Designing a minibinder against primosomal replication protein N

The target is primosomal replication protein N from Sutterellaceae: MNELVLDGEIIRSEEPRFTPSGLQVFEGILHHSGEVREAGGMRRLNFETLVVAYGEVAAKLYQLPLPARITLKGYITPRSSRTQRLIVYITEFS

The starting design is a 65-residue minibinder: GRRLIVKMYEVEINGKTYYYFVAYWQEEGEPPSDFDYEEVLNFRASGSRAAAIAAFLAELKEKLA

The predicted pose of the binder on its target:
Amino acid sequence: MNELVLDGEIIRSEEPRFTPSGLQVFEGILHHSGEVREAGGMRRLNFETLVVAYGEVAAKLYQLPLPARITLKGYITPRSSRTQRLIVYITEFS
Amino acid sequence: GRRLIVKMYEVEINGKTYYYFVAYWQEEGEPPSDFDYEEVLNFRASGSRAAAIAAFLAELKEKLA
């Protein structure tokens, strides 16, 4: 299983791109600020991550006036087998 | 051998027309994946179709230099 739920603020988007078959691609930066309970304490989190989406989800993300607060569902993986830098892929958002 | 493939997509966003170009290398007999392909250039232009194509070709020429 590779599923995550993350809320945050999309603060920047790249120029729209298309794949070889014409699938629209969204690339942007999401900023997360929050707290999690870990080992009986509270850990504060503050970070940015690259987010990517395809197709109808990408089209909807490009319609958002930025900055935009969203809750995403998706998965995490490197862009290719030649890197270990993880990217968050958005499959749905609200 | 490999070939340079170029595709153009005309898309309307909020009443404005954009031209999107994808240029990529394709090995003979191997279709590309949308998630793993050898991209040379991904480019967007607005304006007339002719102006968009000219802008793309200029950028592609520089990328291949």

All structures and binding effects here are computed, and none has been measured in a laboratory.

The binder sits against the target's stretch from P16 to G22. Its first two strands place Y9, V11, Y20 and V22 on target F18, while binder Y24, P32 and Y37 gather around target P20. Binder D34 hydrogen-bonds to target T19 and S21, and binder E39 forms a salt bridge with target R17. Each step mutates the reference, the best binder so far.

Step 1 is D34G, at the loop aspartate that bonds to target T19 and S21. Compared with the reference, which binds more tightly?

Prediction: The reference does. The variant has no reliable pose, perhaps because the loop loses both hydrogen bonds and a negative charge.

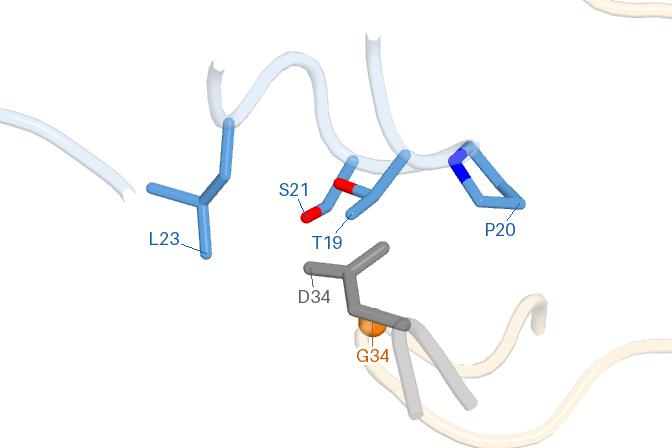
D34G beside target T19, P20, S21 and L23, with the old side chain gray, the new one orange and target residues blue. These views use one predicted model apiece and draw its polar contacts as dashes; the description keeps to bonds found in a majority of the models.

Step 2 combines K7Y, Y24H and D34E. Binder K7, in the first strand, bonds to the backbone of target P20; Y24, in the second, rests on that proline; and D34 holds target T19 and S21. Do these mutations make the binder stickier?

Prediction: No, less sticky. The placement becomes uncertain, and none of the mutations can be singled out.

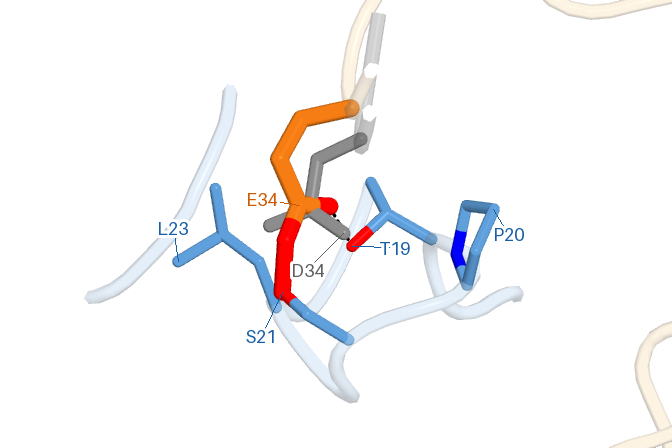
D34E with target T19, P20, S21 and L23.

Step 3 pairs V22T with N42S. Binder V22, in the second strand, touches target F18, while N42, in the third, lies against target R17 and bonds to the F18 backbone. If these were the only differences, would binding remain the same?

Prediction: Yes, about the same. T22 now bonds to the target's F18 backbone and S42 still touches R17, but binder Y9 loses its hydrogen bonds. Gains and losses may cancel.

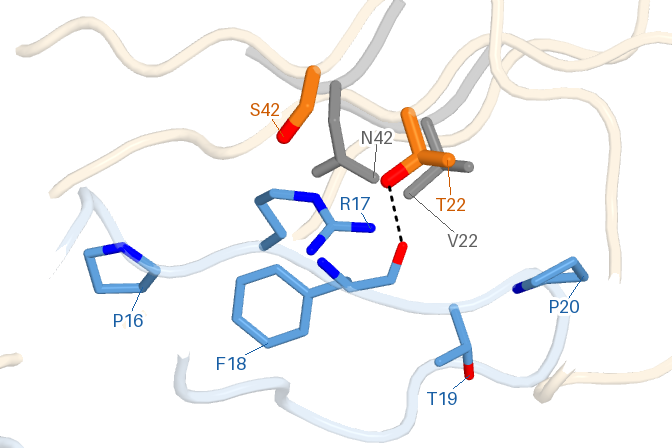
N42S and V22T with target P16 through P20.

Step 4 is V11Y, at a first-strand valine touching target F18. Would the variant be a stronger or a weaker candidate?

Prediction: Stronger, it seems. Y11 covers target P16 as well as F18, probably because a broad ring suits these flat, nonpolar surfaces. Binder Y20 shifts from target P16 to R17, and binder R44 gains bonds to the target's E15 and P16 backbone, though binder N42 loses its hold. Y11 is carried forward.

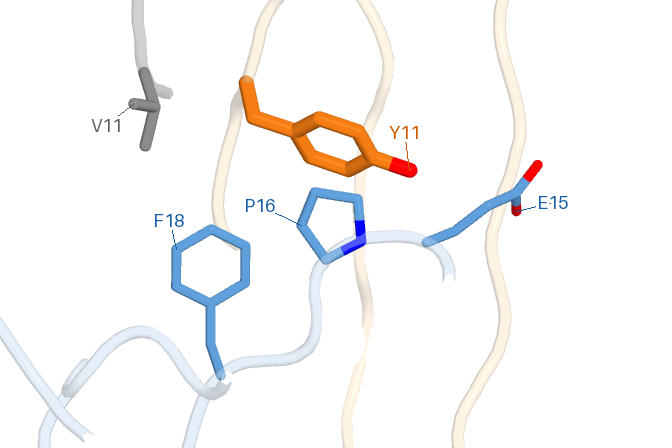
V11Y with target E15, P16 and F18.

Step 5 combines Y24Q and D34S, replacing the ring on target P20 and the aspartate on target T19 and S21. Which binds more tightly, variant or reference?

Prediction: The reference, by a wide margin. No convincing pose remains. Losing the ring, the charge or both could be responsible.

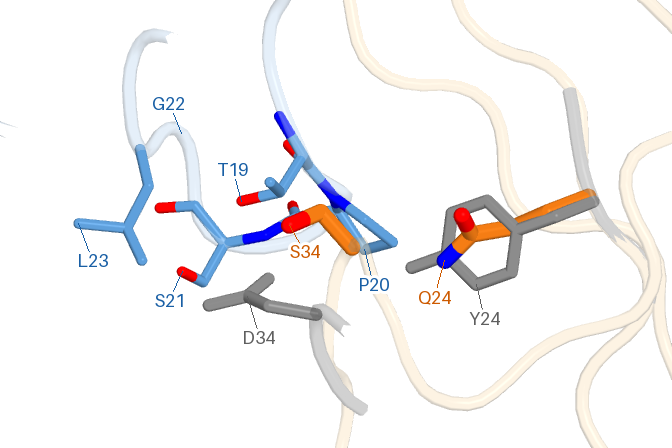
D34S and Y24Q laid onto the earlier pose, with target T19 through L23.

Step 6 is I13G, at a first-strand isoleucine that touches target P16 in the reference. Does it make the binder stickier?

Prediction: No, less sticky. G13 makes no lasting contact, and binder Y11 also leaves target P16. Binder N42 recovers its contacts, but Y20 and R44 lose some of theirs. The isoleucine probably supplies nonpolar cover and steadies the strand.

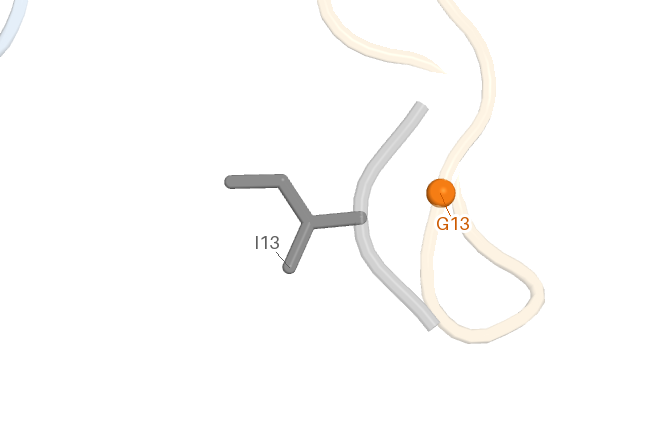
I13G, with the old binder laid onto the new pose and no target residue near enough to draw.

Step 7 brings Y24W, Y37E and R44Q. Binder Y24 and the loop residue Y37 flank target P20. Third-strand R44 pairs with target E15 and bonds to the backbone there, although it lies near the like charge of target R17. With only these differences, would binding remain the same?

Prediction: No, it would fall sharply. The variant finds no dependable position, possibly because separate parts of the interface are disturbed at once.

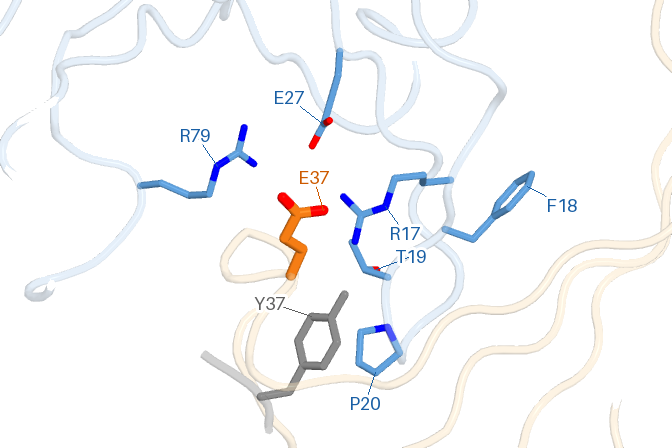
Y37E laid onto the earlier pose, with target R17 through P20, E27 and R79.

Step 8 is K7W, at the lysine bonded to the backbone of target P20. Is the variant a stronger or a weaker candidate?

Prediction: Weaker, it seems. W7 only grazes the proline, and the hydrogen bond is gone. A flexible lysine probably reaches the backbone more easily than a rigid ring can.

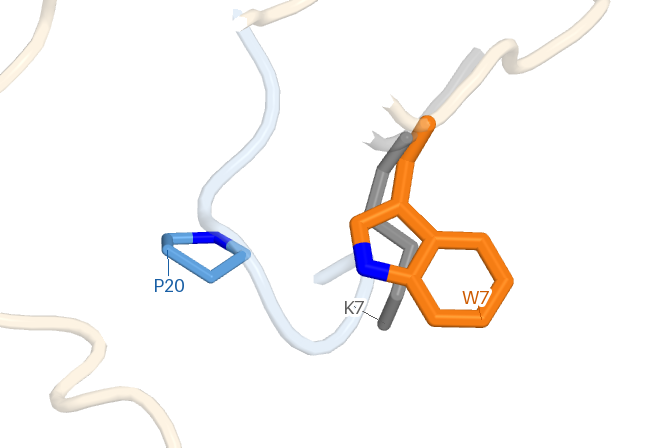
K7W with target P20.

Step 9 combines Y20N, Y24M and E39K. Binder Y20, in the second strand, lies on target R17 and F18; Y24 touches target P20; and the loop residue E39 pairs with target R17. Which binds more tightly, variant or reference?

Prediction: The reference, by far. The complex cannot be placed reliably. Removing aromatic rings and putting a positive charge near an arginine are both plausible causes.

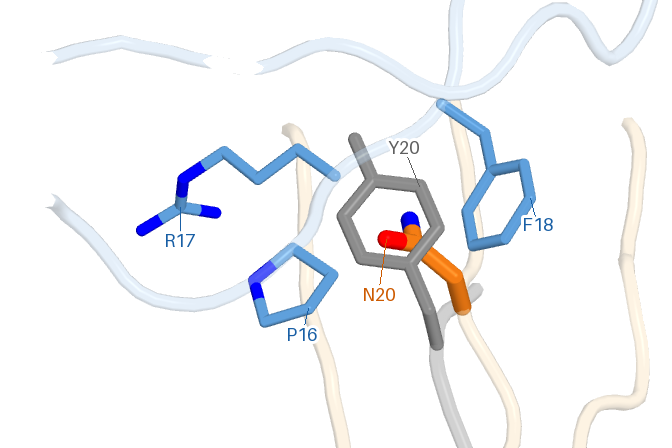
Y20N with target P16, R17 and F18.

Step 10 brings Y9F, P32I and N42E. First-strand Y9 lies on target F18 and G22 and bonds to the P20 and G22 backbone. Binder P32, in the loop, only brushes target P20, as N42 does target R17. Do these mutations make the binder stickier?

Prediction: Yes, stickier. F9 keeps the packing without the hydrogen bonds, I32 settles against target P20, and E42 forms a salt bridge with target R17. Nonpolar contact and charge pairing may both help, but their shares are unknown. All three mutations are carried forward.

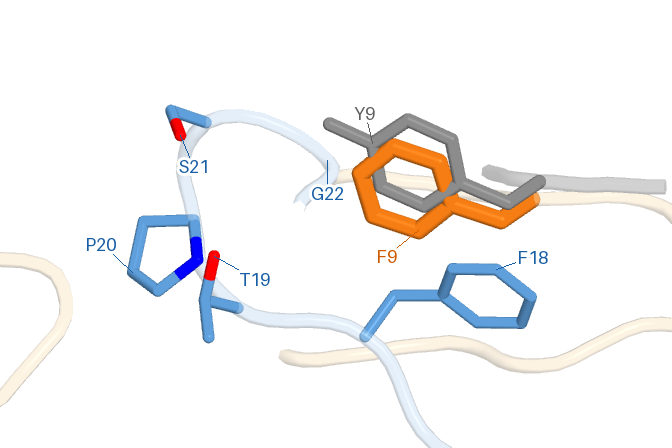
Y9F with target F18 through G22.

Step 11 combines F9Y, Y11P and F35E. Binder F9 touches target F18 and G22, Y11 covers target P16 and F18, and the loop residue F35 lies on target L23 and Y54. With only these differences, would binding remain the same?

Prediction: No, it would drop steeply. Y9 and P11 touch the same target residues as before, but E35 has no stable contact. Binder E42 and R44 lose their salt bridges, despite new packing by binder I13 and Y18. Proline may distort the strand, and glutamate is probably a poor substitute for a nonpolar ring.

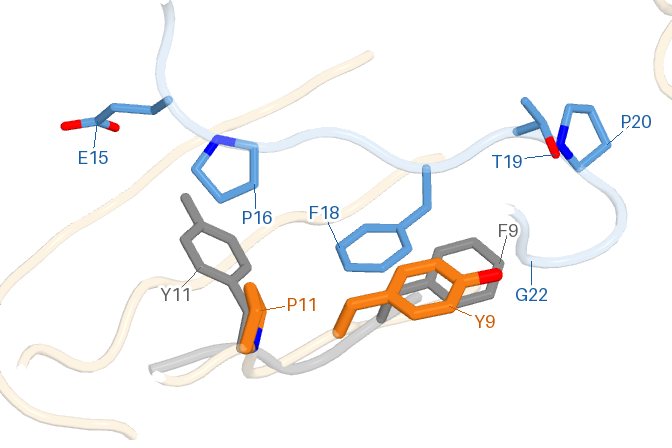
F9Y and Y11P with target E15, P16, F18, T19, P20 and G22.

Step 12 applies D34G to the current reference, where the aspartate still bonds to target T19 and S21. Is the variant a stronger or a weaker candidate?

Prediction: Much weaker, it seems. As in step 1, no trustworthy pose emerges, so the mutations gained since then do not make up for the loss.

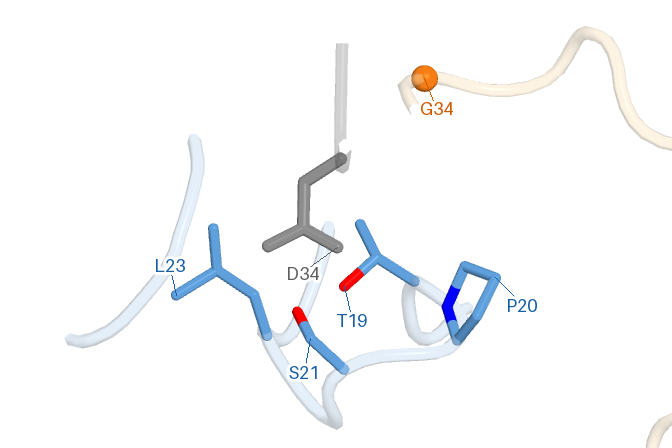
D34G with target T19, P20, S21 and L23.

Step 13 is D34E, which lengthens the acidic side chain facing target T19 and S21. Which binds more tightly, variant or reference?

Prediction: The reference does. E34 keeps the hydrogen bonds but packs against target S21 instead of T19. Binder F9 also reaches S21, and binder F35 leaves target L23. The extra length may nudge the loop out of place.

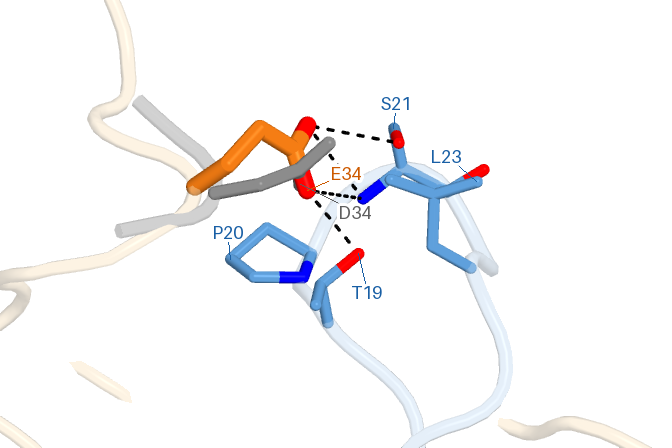
D34E with target T19, P20, S21 and L23.

Step 14 is D34N, an amide of similar size in place of the acid on target T19 and S21. Does it make the binder stickier?

Prediction: No, far less sticky. N34 reproduces the aspartate's contacts, and binder F35 leaves target L23 just as it does with glutamate, so contacts do not explain the larger drop. The comparison suggests that the negative charge matters.

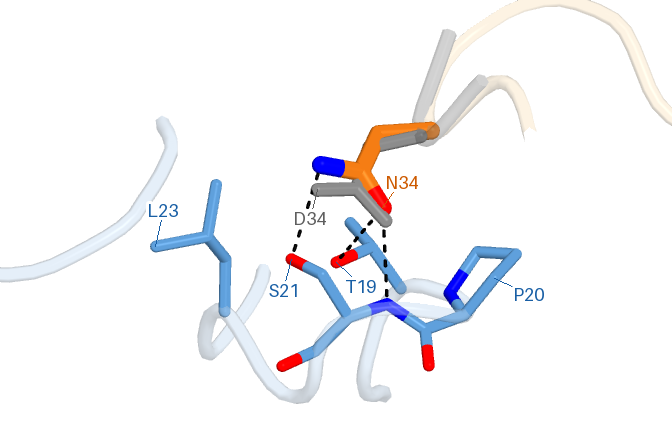
D34N with target T19, P20, S21 and L23.

Step 15 pairs D34G with E38D. Binder D34 holds target T19 and S21, while E38, in the same loop, has no regular contact. With only these differences, would binding remain the same?

Prediction: No, it would decrease greatly. G34 just skims target T19 and P20, and D38 stays out of contact, though binder F35 reaches target T19. Swapping one acid for another does not replace the lost charge, which may be why it offers no rescue.

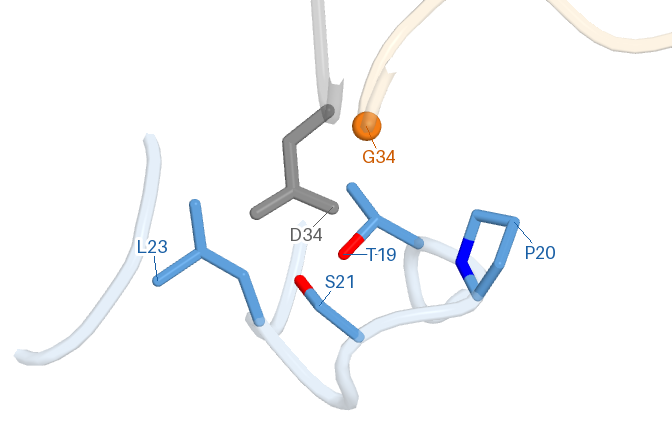
D34G with target T19, P20, S21 and L23.

Step 16 pairs P31E with D34G. Binder P31 sits in the loop with no steady hold on the target, and D34 bonds to target T19 and S21. Is the variant a stronger or a weaker candidate?

Prediction: Stronger, it seems. E31 makes no lasting contact and G34 hardly any. However, binder E12 and N14 gain backbone hydrogen bonds with target Q63, and binder I13 meets target Y62, both on a helix. Binder F35 leaves target L23 and Y54, and binder R44 loses its salt bridge.

Only P31E separates this variant from step 12, so it makes the difference when G34 is present. It may restore the loop's negative charge or, by removing proline, let the loop rearrange. Both mutations are carried forward.

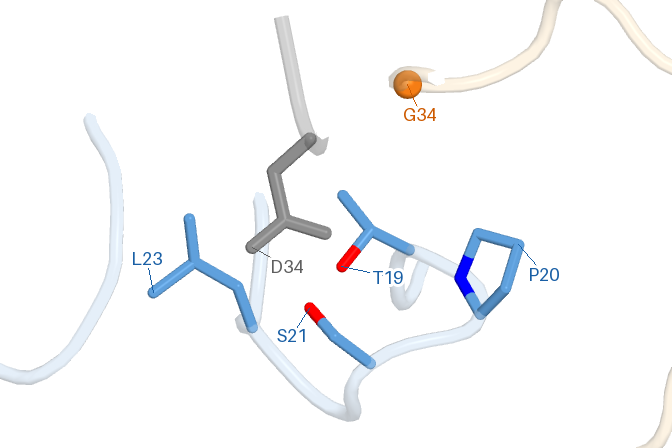
D34G with target T19, P20, S21 and L23.

Step 17 is E42Y, at the third-strand glutamate paired with target R17. Which binds more tightly, variant or reference?

Prediction: The reference, by a large margin. The variant has no well-defined pose. Tyrosine cannot form the salt bridge, and since small neutral residues earlier fit here, its bulk may also be at fault.

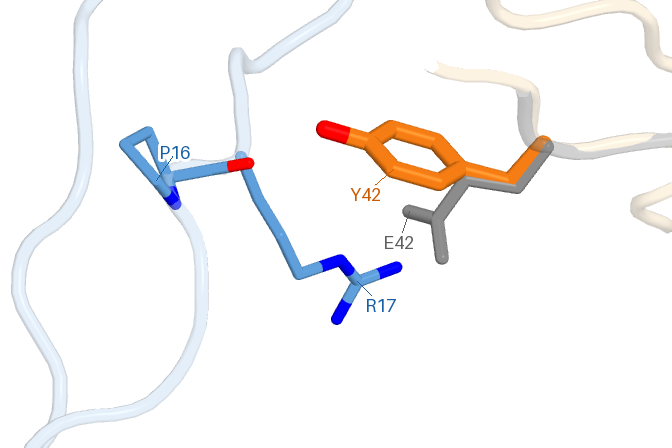
E42Y laid onto the earlier pose, with target P16 and R17.

The best design overall comes from step 16 and carries Y9F, V11Y, P31E, P32I, D34G and N42E. It is predicted to bind far better than the start, with a confidently modelled interface.

Its sequence is: GRRLIVKMFEYEINGKTYYYFVAYWQEEGEEISGFDYEEVLEFRASGSRAAAIAAFLAELKEKLA

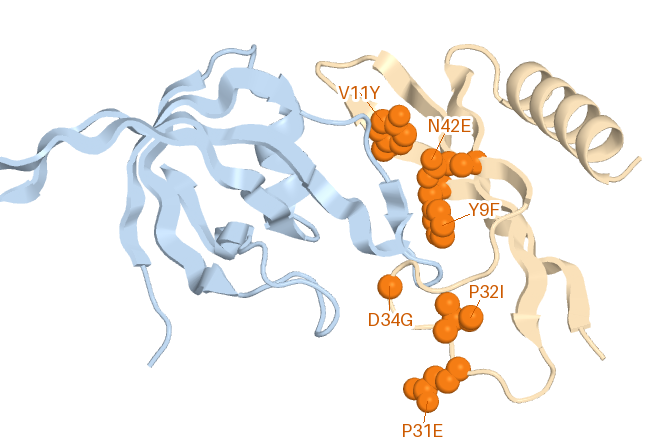
The final complex, with the target pale blue, the binder pale orange and side chains that differ from the start as orange spheres.

The predictions favor aromatic cover for the target's P16 to G22 stretch. Binder F9, Y11, Y20 and F35 surround target F18, with Y11 extending to P16 and F35 now also touching R17, T19 and V25. Binder Y24 and Y37 flank target P20, and every variant replacing either fares worse, though always alongside other mutations. At the edges, the models favor a lysine at binder position 7 for the P20 backbone, a glutamate at 42 for target R17, and a nonpolar side chain at 13, which ends up on target Y62 while its neighbors bond to Q63. Binder R44 remains against target E15.

The predictions argue against tryptophan at binder position 7, glycine at 13 and tyrosine at 42. They also disfavor replacing binder D34 on its own: its loop appears to want the negative charge, and glycine at 34 is favored only together with glutamate at 31.